# Side-chain replacements in a nanobody designed against a DUF1871 protein

The starting design was a 116-residue nanobody (VHH) that could not be placed reliably on its target, a DUF1871 domain-containing protein. All structures and outcomes here were predicted by computation, and none was measured.

Target sequence: MNRKANRAIIRKILLTEWDPIGVSDIPEAQDEYDAYSDTVFGMLTNQTASVDAIAQYLFKIATEHMELSYPELAERCDKAAKAIVELQSGR

Starting nanobody: QLQLVESGGGLVQAGGSMRLSCAASGTIIVLAMGWHRQAPGKQRELVAKILKEHIEYDDSVKGRFTISRDNTKNTVYLQMNSLKVEDTAVYYCAALVYRGRAENYWGQGTQVTVSS

Modelled complex:
Amino acid sequence: MNRKANRAIIRKILLTEWDPIGVSDIPEAQDEYDAYSDTVFGMLTNQTASVDAIAQYLFKIATEHMELSYPELAERCDKAAKAIVELQSGR
Amino acid sequence: QLQLVESGGGLVQAGGSMRLSCAASGTIIVLAMGWHRQAPGKQRELVAKILKEHIEYDDSVKGRFTISRDNTKNTVYLQMNSLKVEDTAVYYCAALVYRGRAENYWGQGTQVTVSS
């Protein structure tokens, strides 16, 4: 049984695997990454983006927009990107 | 209404110590707190930041400055030891606050002057 790529599943991956500012345990903030979820959804479905492309996008958002630089950030970006691309491979 | 209130700046001799405080007021969700500084003729730069258990320091202050946070008061502290003349700057408190989206807020700044 394989998952289908969609925006809701991508939001969950961003909250669980990426979560660069730590909002996943804040009930009021579960929509914080929705704009990024929409962009990633388009990258995955319209552009067939690679793991590296999605990871670079997430890293750019976290480092440039959110101004973060802690050590495990790149690993989080990679893990989230891999999980997102794997949604497509289950078809 | 959100306010960031800085205190503790002033004049200190090189080699001395100083502690800055910054309190975020209001019923708000504060995700991160930290300090930036701007010396005359230079760009504002990060000094230290706390986000959950993550602590980040600029390389120039590692081992000399310590950031800490009292979550019960939404207050961040910067303990500055072994101060150098090049630490002279306006120090700005910063907070990443969730109010429907995460946004950065800044204090008015406090002057720290280190004399030799």
């Amino acid at each position: 049984m394989n998952r289908k790529a969609n925006r809701a599943i991508i939001r969950k991956i961003l909250l669980t695997e990426w979560d660069p500012i730590g909002v996943s345990d804040i009930p009021e903030a579960q929509d914080e990454y929705d704009a990024y979820s929409d962009t990633v959804f388009g990258m995955l479905t319209n552009q067939t983006a690679s793991v590296d492309a999605i990871a670079q996008y997430l890293f750019k958002i976290a480092t440039e927009h959110m101004e973060l630089s802690y050590p495990e950030l790149a690993e989080r970006c990679d893990k989230a990107a891999k999980a997102i691309v794997e949604l497509q491979s289950g078809r | 209404q959100l306010q960031l209130v800085e205190s503790g700046g002033g004049l200190v001799q090189a080699g001395g110590s100083m502690r800055l405080s910054c309190a975020a007021s209001g019923t708000i969700i504060v995700l991160a707190m930290g300090w930036h500084r701007q010396a005359p003729g230079k760009q504002r730069e990060l000094v230290a930041k706390i986000l959950k258990e993550h602590i980040e320091y600029d390389d120039s202050v590692k081992g000399r400055f310590t950031i800490s946070r009292d979550n019960t008061k939404n207050t961040v502290y910067l303990q500055m030891n072994s101060l150098k003349v090049e630490d002279t700057a306006v120090y700005y408190c910063a907070a990443l606050v969730y109010r429907g989206r995460a946004e950065n807020y800044w204090g008015q700044g406090t002057q720290v002057t280190v004399s030799s």

Numbering runs sequentially along each chain and follows no antibody scheme. Residues belong to the nanobody unless assigned to the target. Each mutant was compared with the parent sequence, the best design at that point.

## CDR2 and CDR3 loops

The first mutant combined H54R in CDR2 with R99L and E103R in CDR3, at positions with no assignable contacts. Its predicted interaction with the target was essentially unchanged. It also lacked a reliable placement, and the starting sequence was kept.

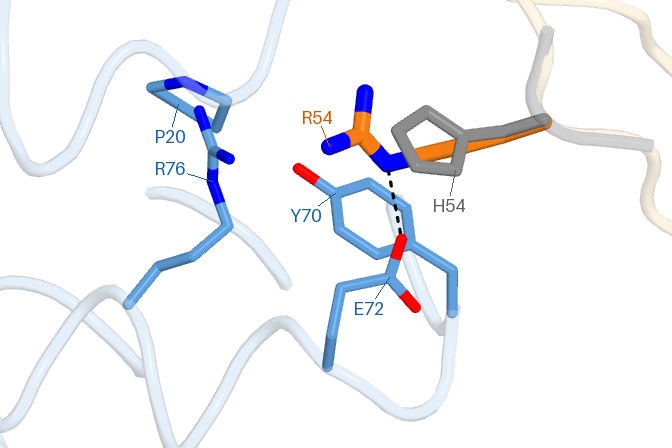
H54R with target P20, Y70, E72 and R76; close-ups show old side chains in gray, new ones in orange and target residues in blue. Only one of the repeated predictions is pictured each time, with dashes for its possible hydrogen bonds; some don't hold up in repeat predictions, and the text doesn't count them.

L51W and K52R replaced neighboring CDR2 residues, again without known partners. Predicted binding came out stronger than for the parent sequence, and both were carried forward. In the now defined complex, W51 lay against target I21, L68 and Y70 and hydrogen-bonded to the target P20 backbone. R52 bonded to the backbone of target G22 and formed a salt bridge with target D25. The broad indole may have anchored the loop on a hydrophobic patch, although neither replacement was tested alone.

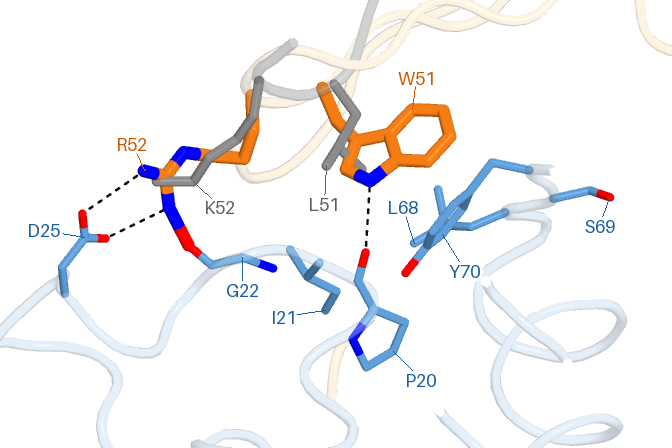
L51W and K52R with target P20, I21, G22, D25, L68 and Y70.

The next mutant carried E56R, R99A and N104H. E56 had rested against target S69 and Y70, R99 had grazed target E32, and N104 had hydrogen-bonded to the target H65 backbone. Relative to the parent sequence, the combination was predicted to strongly disfavor complex formation. No dependable arrangement emerged, so the contacts could not identify the cause.

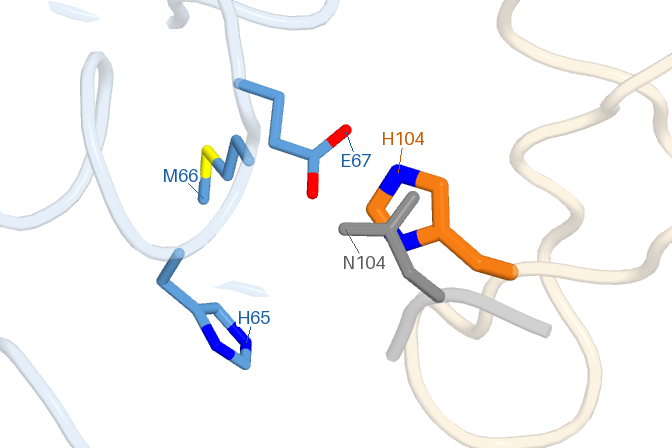
N104H with target H65, M66 and E67.

## Contacts around target I21 and the 67–70 loop

L31Q, R52K and L96N altered the arginine beside target G22 and D25 and two leucines on target I21. L31 also touched target V23 and E32, and L96 touched target M66. With these replacements, predicted binding fell sharply, and the nanobody lost its defined position. Polar amides probably suited this largely hydrophobic surface less well than leucines.

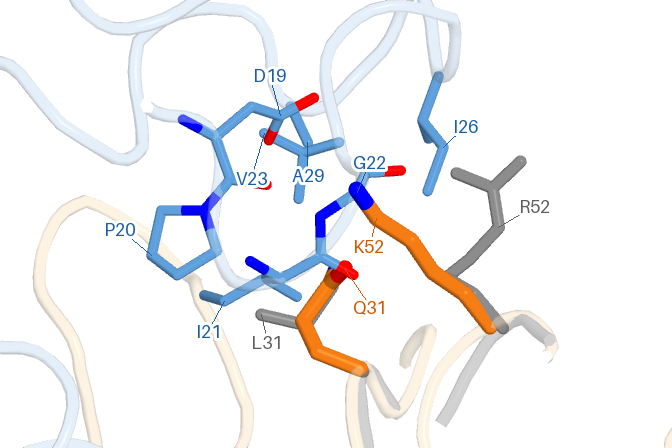
R52K and L31Q, overlaid on the parent pose, with target I21, G22 and V23.

W51Q, E56D and R101S changed the tryptophan on the hydrophobic patch, the glutamate beside target S69, and an arginine that brushed target E32, A35, Y36 and H65. The prediction indicated a poorer binder than the parent sequence. Placement became uncertain, plausibly because glutamine could not cover target I21, L68 and Y70 as the indole had.

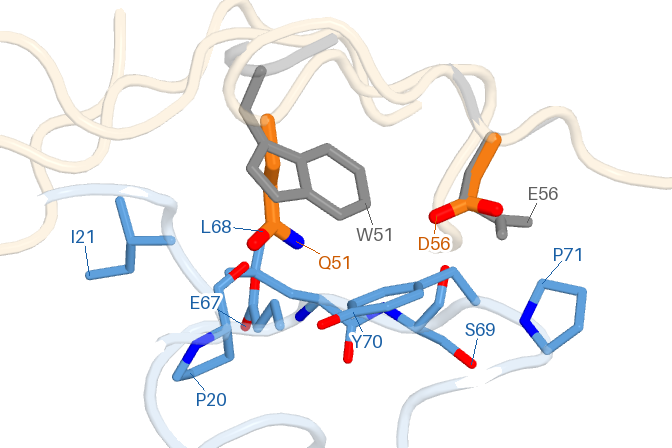
W51Q and E56D, overlaid on the parent pose, with target I21, L68, S69 and Y70.

K49R was combined with E56Y and N104V. K49 had formed a salt bridge with target E67 and bonded to the backbone of target M66 and E67, while E56 and N104 met the same stretch. The predicted interface was much worse than the parent's, with no settled orientation. Valine cannot make asparagine's side-chain hydrogen bond, and arginine may have fitted the lysine site poorly.

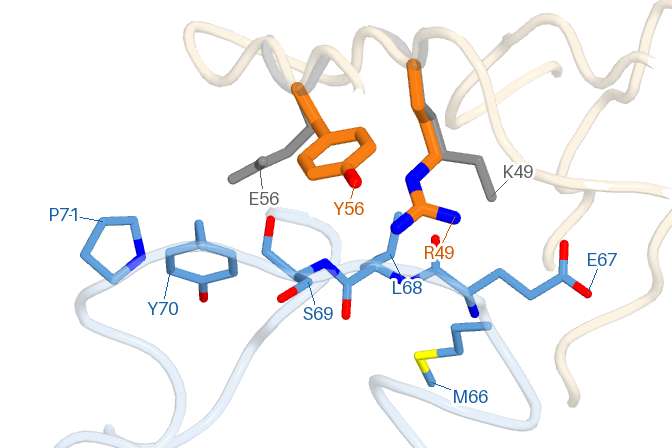
K49R and E56Y, overlaid on the parent pose, with target residues M66 to P71.

L96R, Y98F and R101G all lay in CDR3. L96 had covered target I21 and M66, Y98 had hydrogen-bonded to target D31 and the target E28 backbone, and R101 had made only glancing contacts. In this mutant, the modelled interaction was greatly weakened, and no reliable complex remained. A charge on hydrophobic surface and the missing tyrosine hydroxyl were both plausible causes.

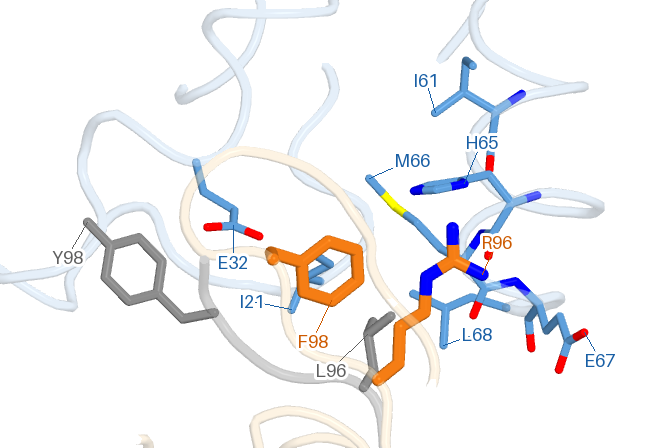
Y98F and L96R, overlaid on the parent pose, with target I21, E32 and M66.

R52Q and N104D replaced the residues bonded to the target backbone at G22 and H65, respectively. Computed binding came out far weaker than for the parent sequence, without a clear binding geometry. Both replacements made the nanobody more negative, which may have been unfavorable near target D25 and E67.

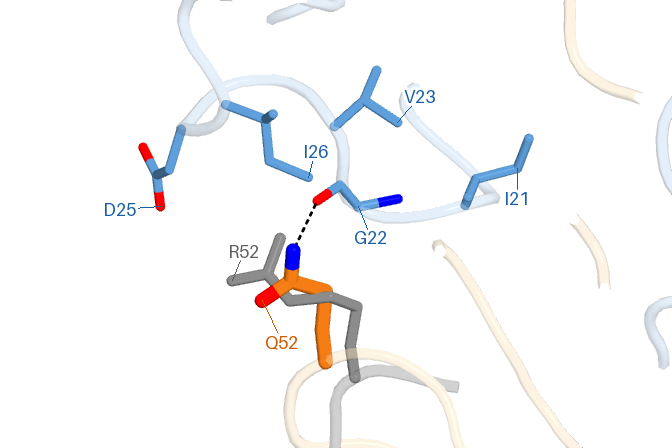
R52Q with target I21, G22, V23, D25 and I26.

V30I, at a CDR1 position with no steady contact, was combined with E56R and N104H, where the old residues met target S69, Y70 and H65. Relative to the parent sequence, this set was predicted to favor complex formation, and all three were carried forward. R56 hydrogen-bonded to the backbone of target T63 and E67, while H104 lay against target M66 and bonded to target E67. Added hydrogen-bond donors probably suited this acidic site. However, the same pair had fared badly alongside R99A, and the contacts did not explain the difference, since I30 made no steady contact either.

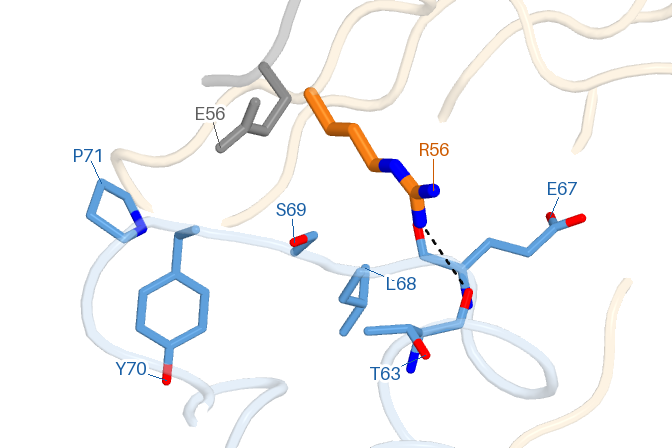
E56R with target T63, E67, S69 and Y70.

## CDR1 and CDR2 side chains

The next mutant carried L31Y, H54Y and R99A. L31 had touched target I21 and E32, H54 had rested on target Y70, and R99 had bonded through its backbone to target E32. With these replacements, predicted binding rose substantially, and the mutant became the parent sequence. Y31 spread across target I21, V23 and I26 and hydrogen-bonded to target E32, while Y54 and A99 retained their predecessors' contacts. A102 gained contact with target E32, though some others were lost, including that of W51 with target I21. Y31, pairing a hydrophobic ring with a hydroxyl, was a likely contributor but was not isolated.

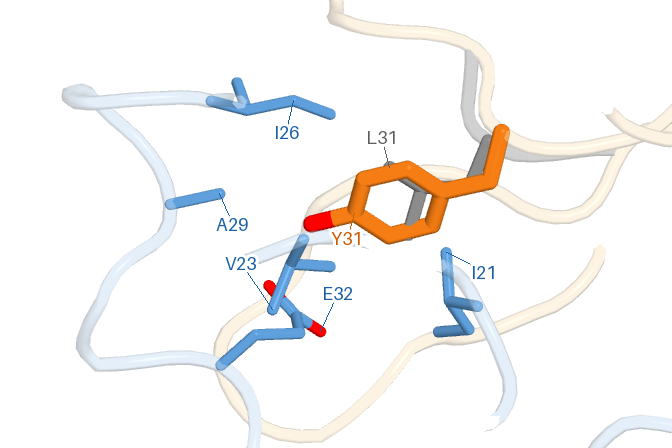
L31Y with target I21, V23, I26, A29 and E32.

Y31L, R52K and R56E restored starting residues in place of that tyrosine, an arginine now touching only target G22, and the arginine bonded to target T63 and E67. The result was a much poorer predicted binder than the parent sequence. L31 lost target I26 and E32, and E56 kept only target S69. K52 formed a salt bridge with target D25, which apparently could not offset these losses.

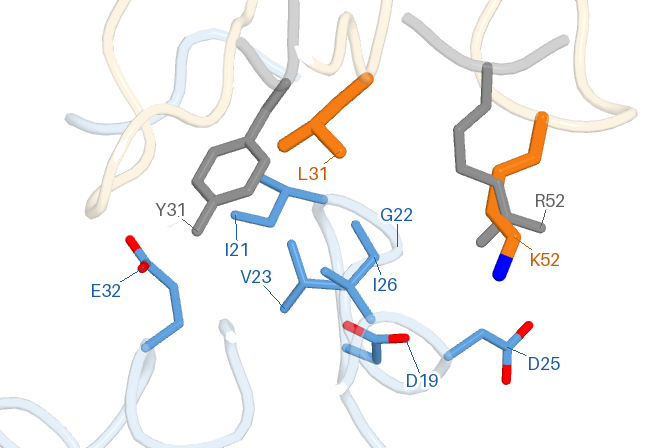
Y31L and R52K with target I21, G22, D25, I26 and E32.

## CDR3 and the surfaces around target E32 and E67

E103Y and H104Y replaced a glutamate that skimmed target H65 and the histidine against target M66 and E67. The computed interface was far worse than the parent's and had no well-defined arrangement. Tyrosine at 104 may have been too long to reproduce histidine's hydrogen bond.

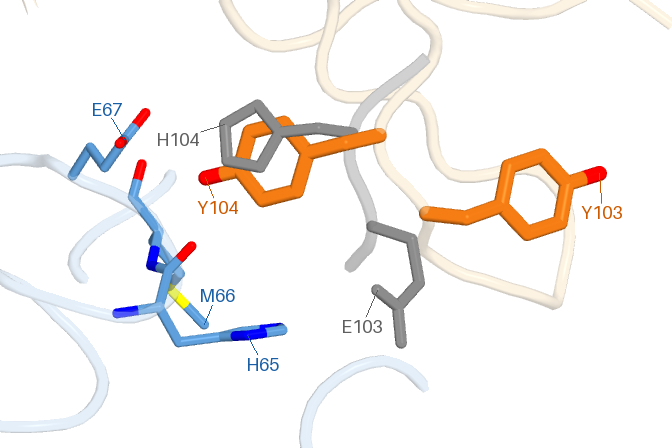
H104Y and E103Y, overlaid on the parent pose, with target H65, M66 and E67.

K49H, G100V and A102H changed the lysine paired with target E67 and two small residues whose backbones bonded to target E32. In this mutant, the predicted interaction was severely weakened, and placement was unreliable. Larger side chains may have crowded the CDR3 backbone, while a shorter, mostly neutral histidine would substitute poorly in the salt bridge.

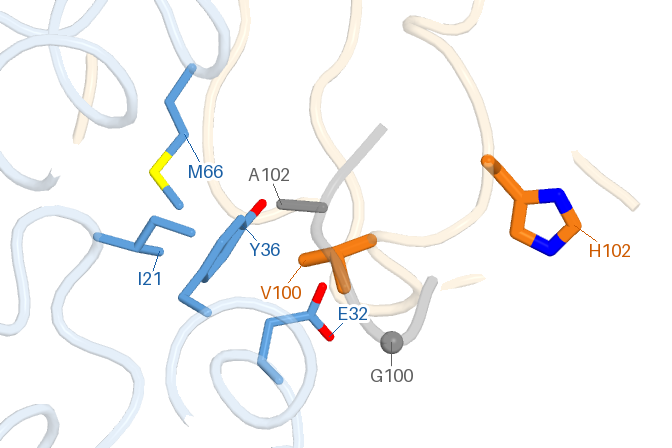
A102H and G100V, overlaid on the parent pose, with target I21, E32, Y36 and M66.

K49F, G100D and H104Y altered two partners of target E67 and the glycine beside target E32. Modelled binding came out much weaker than for the parent sequence, with no convincing complex. Phenylalanine cannot form a salt bridge, and aspartate may have been repelled by target E32.

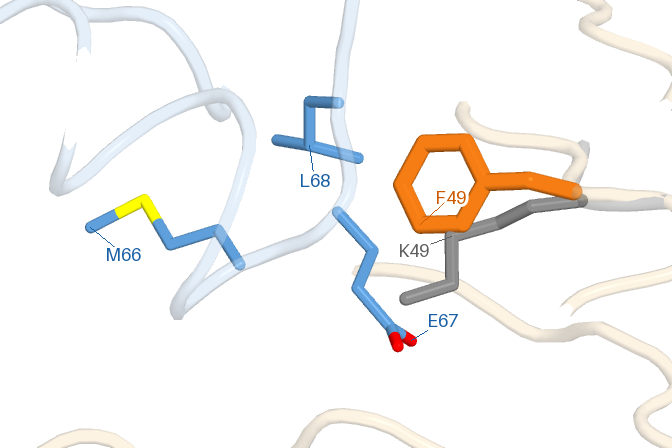
K49F, overlaid on the parent pose, with target M66, E67 and L68.

Y31L, A99R and H104N reverted two residues bonded to target E32 and one bonded to target E67. Relative to the parent sequence, they were predicted to heavily disfavor complex formation. No reliable placement remained, although all three residues had appeared together in an earlier defined complex. Their effects therefore seemed to depend on the surrounding sequence.

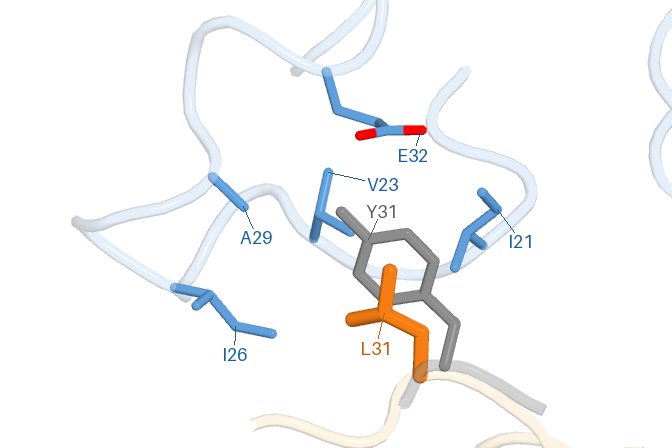
Y31L with target I21, V23, I26, A29 and E32.

V97K and Y98V replaced a valine that scarcely reached target E32 and the tyrosine lying across target A29, D31 and E32. With this pair, expected binding dropped steeply, and the orientation became uncertain. Valine at 98 probably could not fill the ring's place and offered no hydroxyl for target D31.

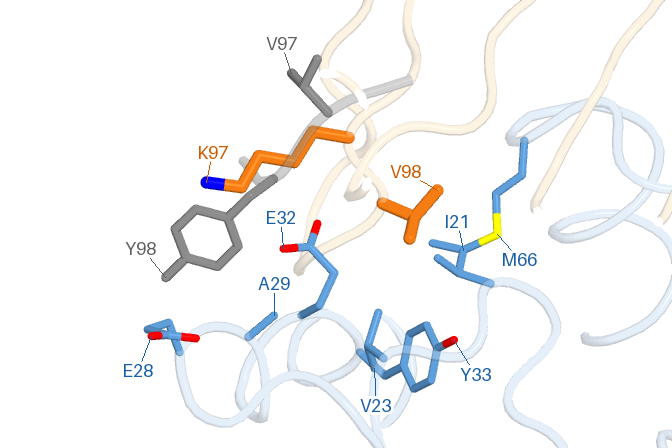
Y98V and V97K, overlaid on the parent pose, with target E28, A29 and E32.

I29T, R56K and H104N changed an isoleucine on target I26, the arginine bonded to the target backbone, and the histidine on target M66 and E67. The prediction pointed to a far poorer binder than the parent sequence. T29 made no steady contact, K56 touched only target S69, and N104 bonded to the target H65 backbone instead. Positive charge alone thus seemed insufficient to preserve the hydrogen bonds at 56.

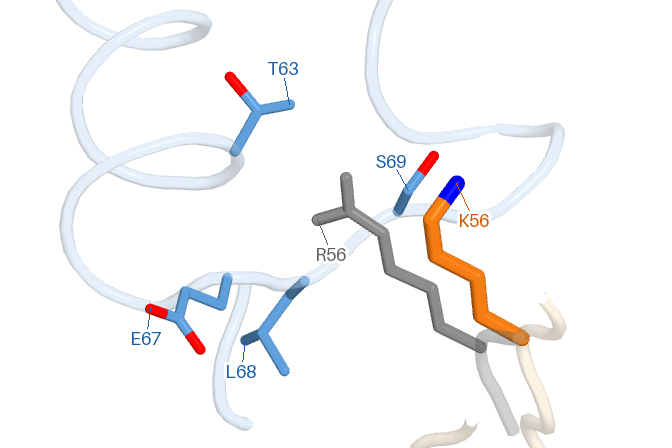
R56K with target T63, E67, L68 and S69.

Y98T and A99Y moved the tyrosine along by one position. Y98 had hydrogen-bonded to target D31, and the A99 backbone to target E32. The predicted interface was much worse than the parent's. T98 bonded to target E32 but lost target A29 and D31, while Y99 only grazed target E32 and A102 no longer packed against it. The ring apparently could not do the same job from position 99.

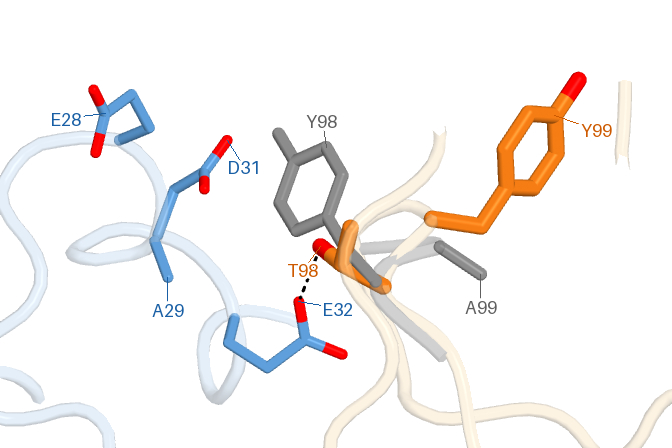
Y98T and A99Y with target E28, A29, D31 and E32.

Y31M, K49Y and R101H replaced the tyrosine spanning target I21 and E32, the lysine paired with target E67, and an arginine whose backbone bonded to target E32, Y36 and H65. In this mutant, the computed interaction was greatly weakened. The nanobody sat differently, with M31 on target I21, Y49 meeting target Y70 and E72, and H101 lacking steady contact. Losing polar anchors on both target E32 and E67 may have allowed the shift.

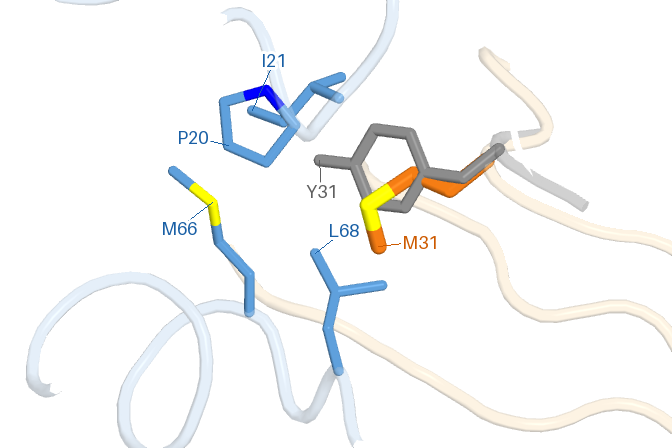
Y31M, with the parent overlaid on the mutant's pose, near target P20, I21, M66 and L68.

## The whole interface

The best design carried V30I, L31Y, L51W, K52R, H54Y, E56R, R99A and N104H. Its interface was confidently modelled, and its predicted binding was far better than that of the starting design.

Final sequence: QLQLVESGGGLVQAGGSMRLSCAASGTIIIYAMGWHRQAPGKQRELVAKIWREYIRYDDSVKGRFTISRDNTKNTVYLQMNSLKVEDTAVYYCAALVYAGRAEHYWGQGTQVTVSS

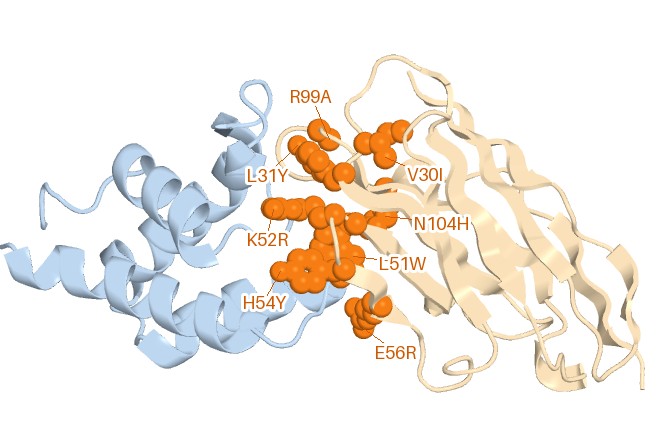
The final complex, with the target in pale blue, the nanobody in pale orange and side chains that differ from the start as orange spheres.

The predictions favored aromatic or aliphatic cover for the target's hydrophobic surfaces: Y31 on target I21, V23 and I26, W51 on target L68 and Y70, and L96 on target I21 and M66. Around target E67, they favored cationic or hydrogen-bonding side chains, namely K49, R56, H104 and framework H36. Target D31 was matched by the hydroxyl of Y98, and target E32 by Y31 and the backbone of residues 99–102, with small residues at 99, 100 and 102.

Because replacements were always made in groups, these preferences remained inferences. The predictions argued against polar residues at 96, bulk or negative charge at 100, larger residues at 102, tyrosine at 104, and giving up Y31, K49, W51, R56 or Y98, even for chemically similar side chains.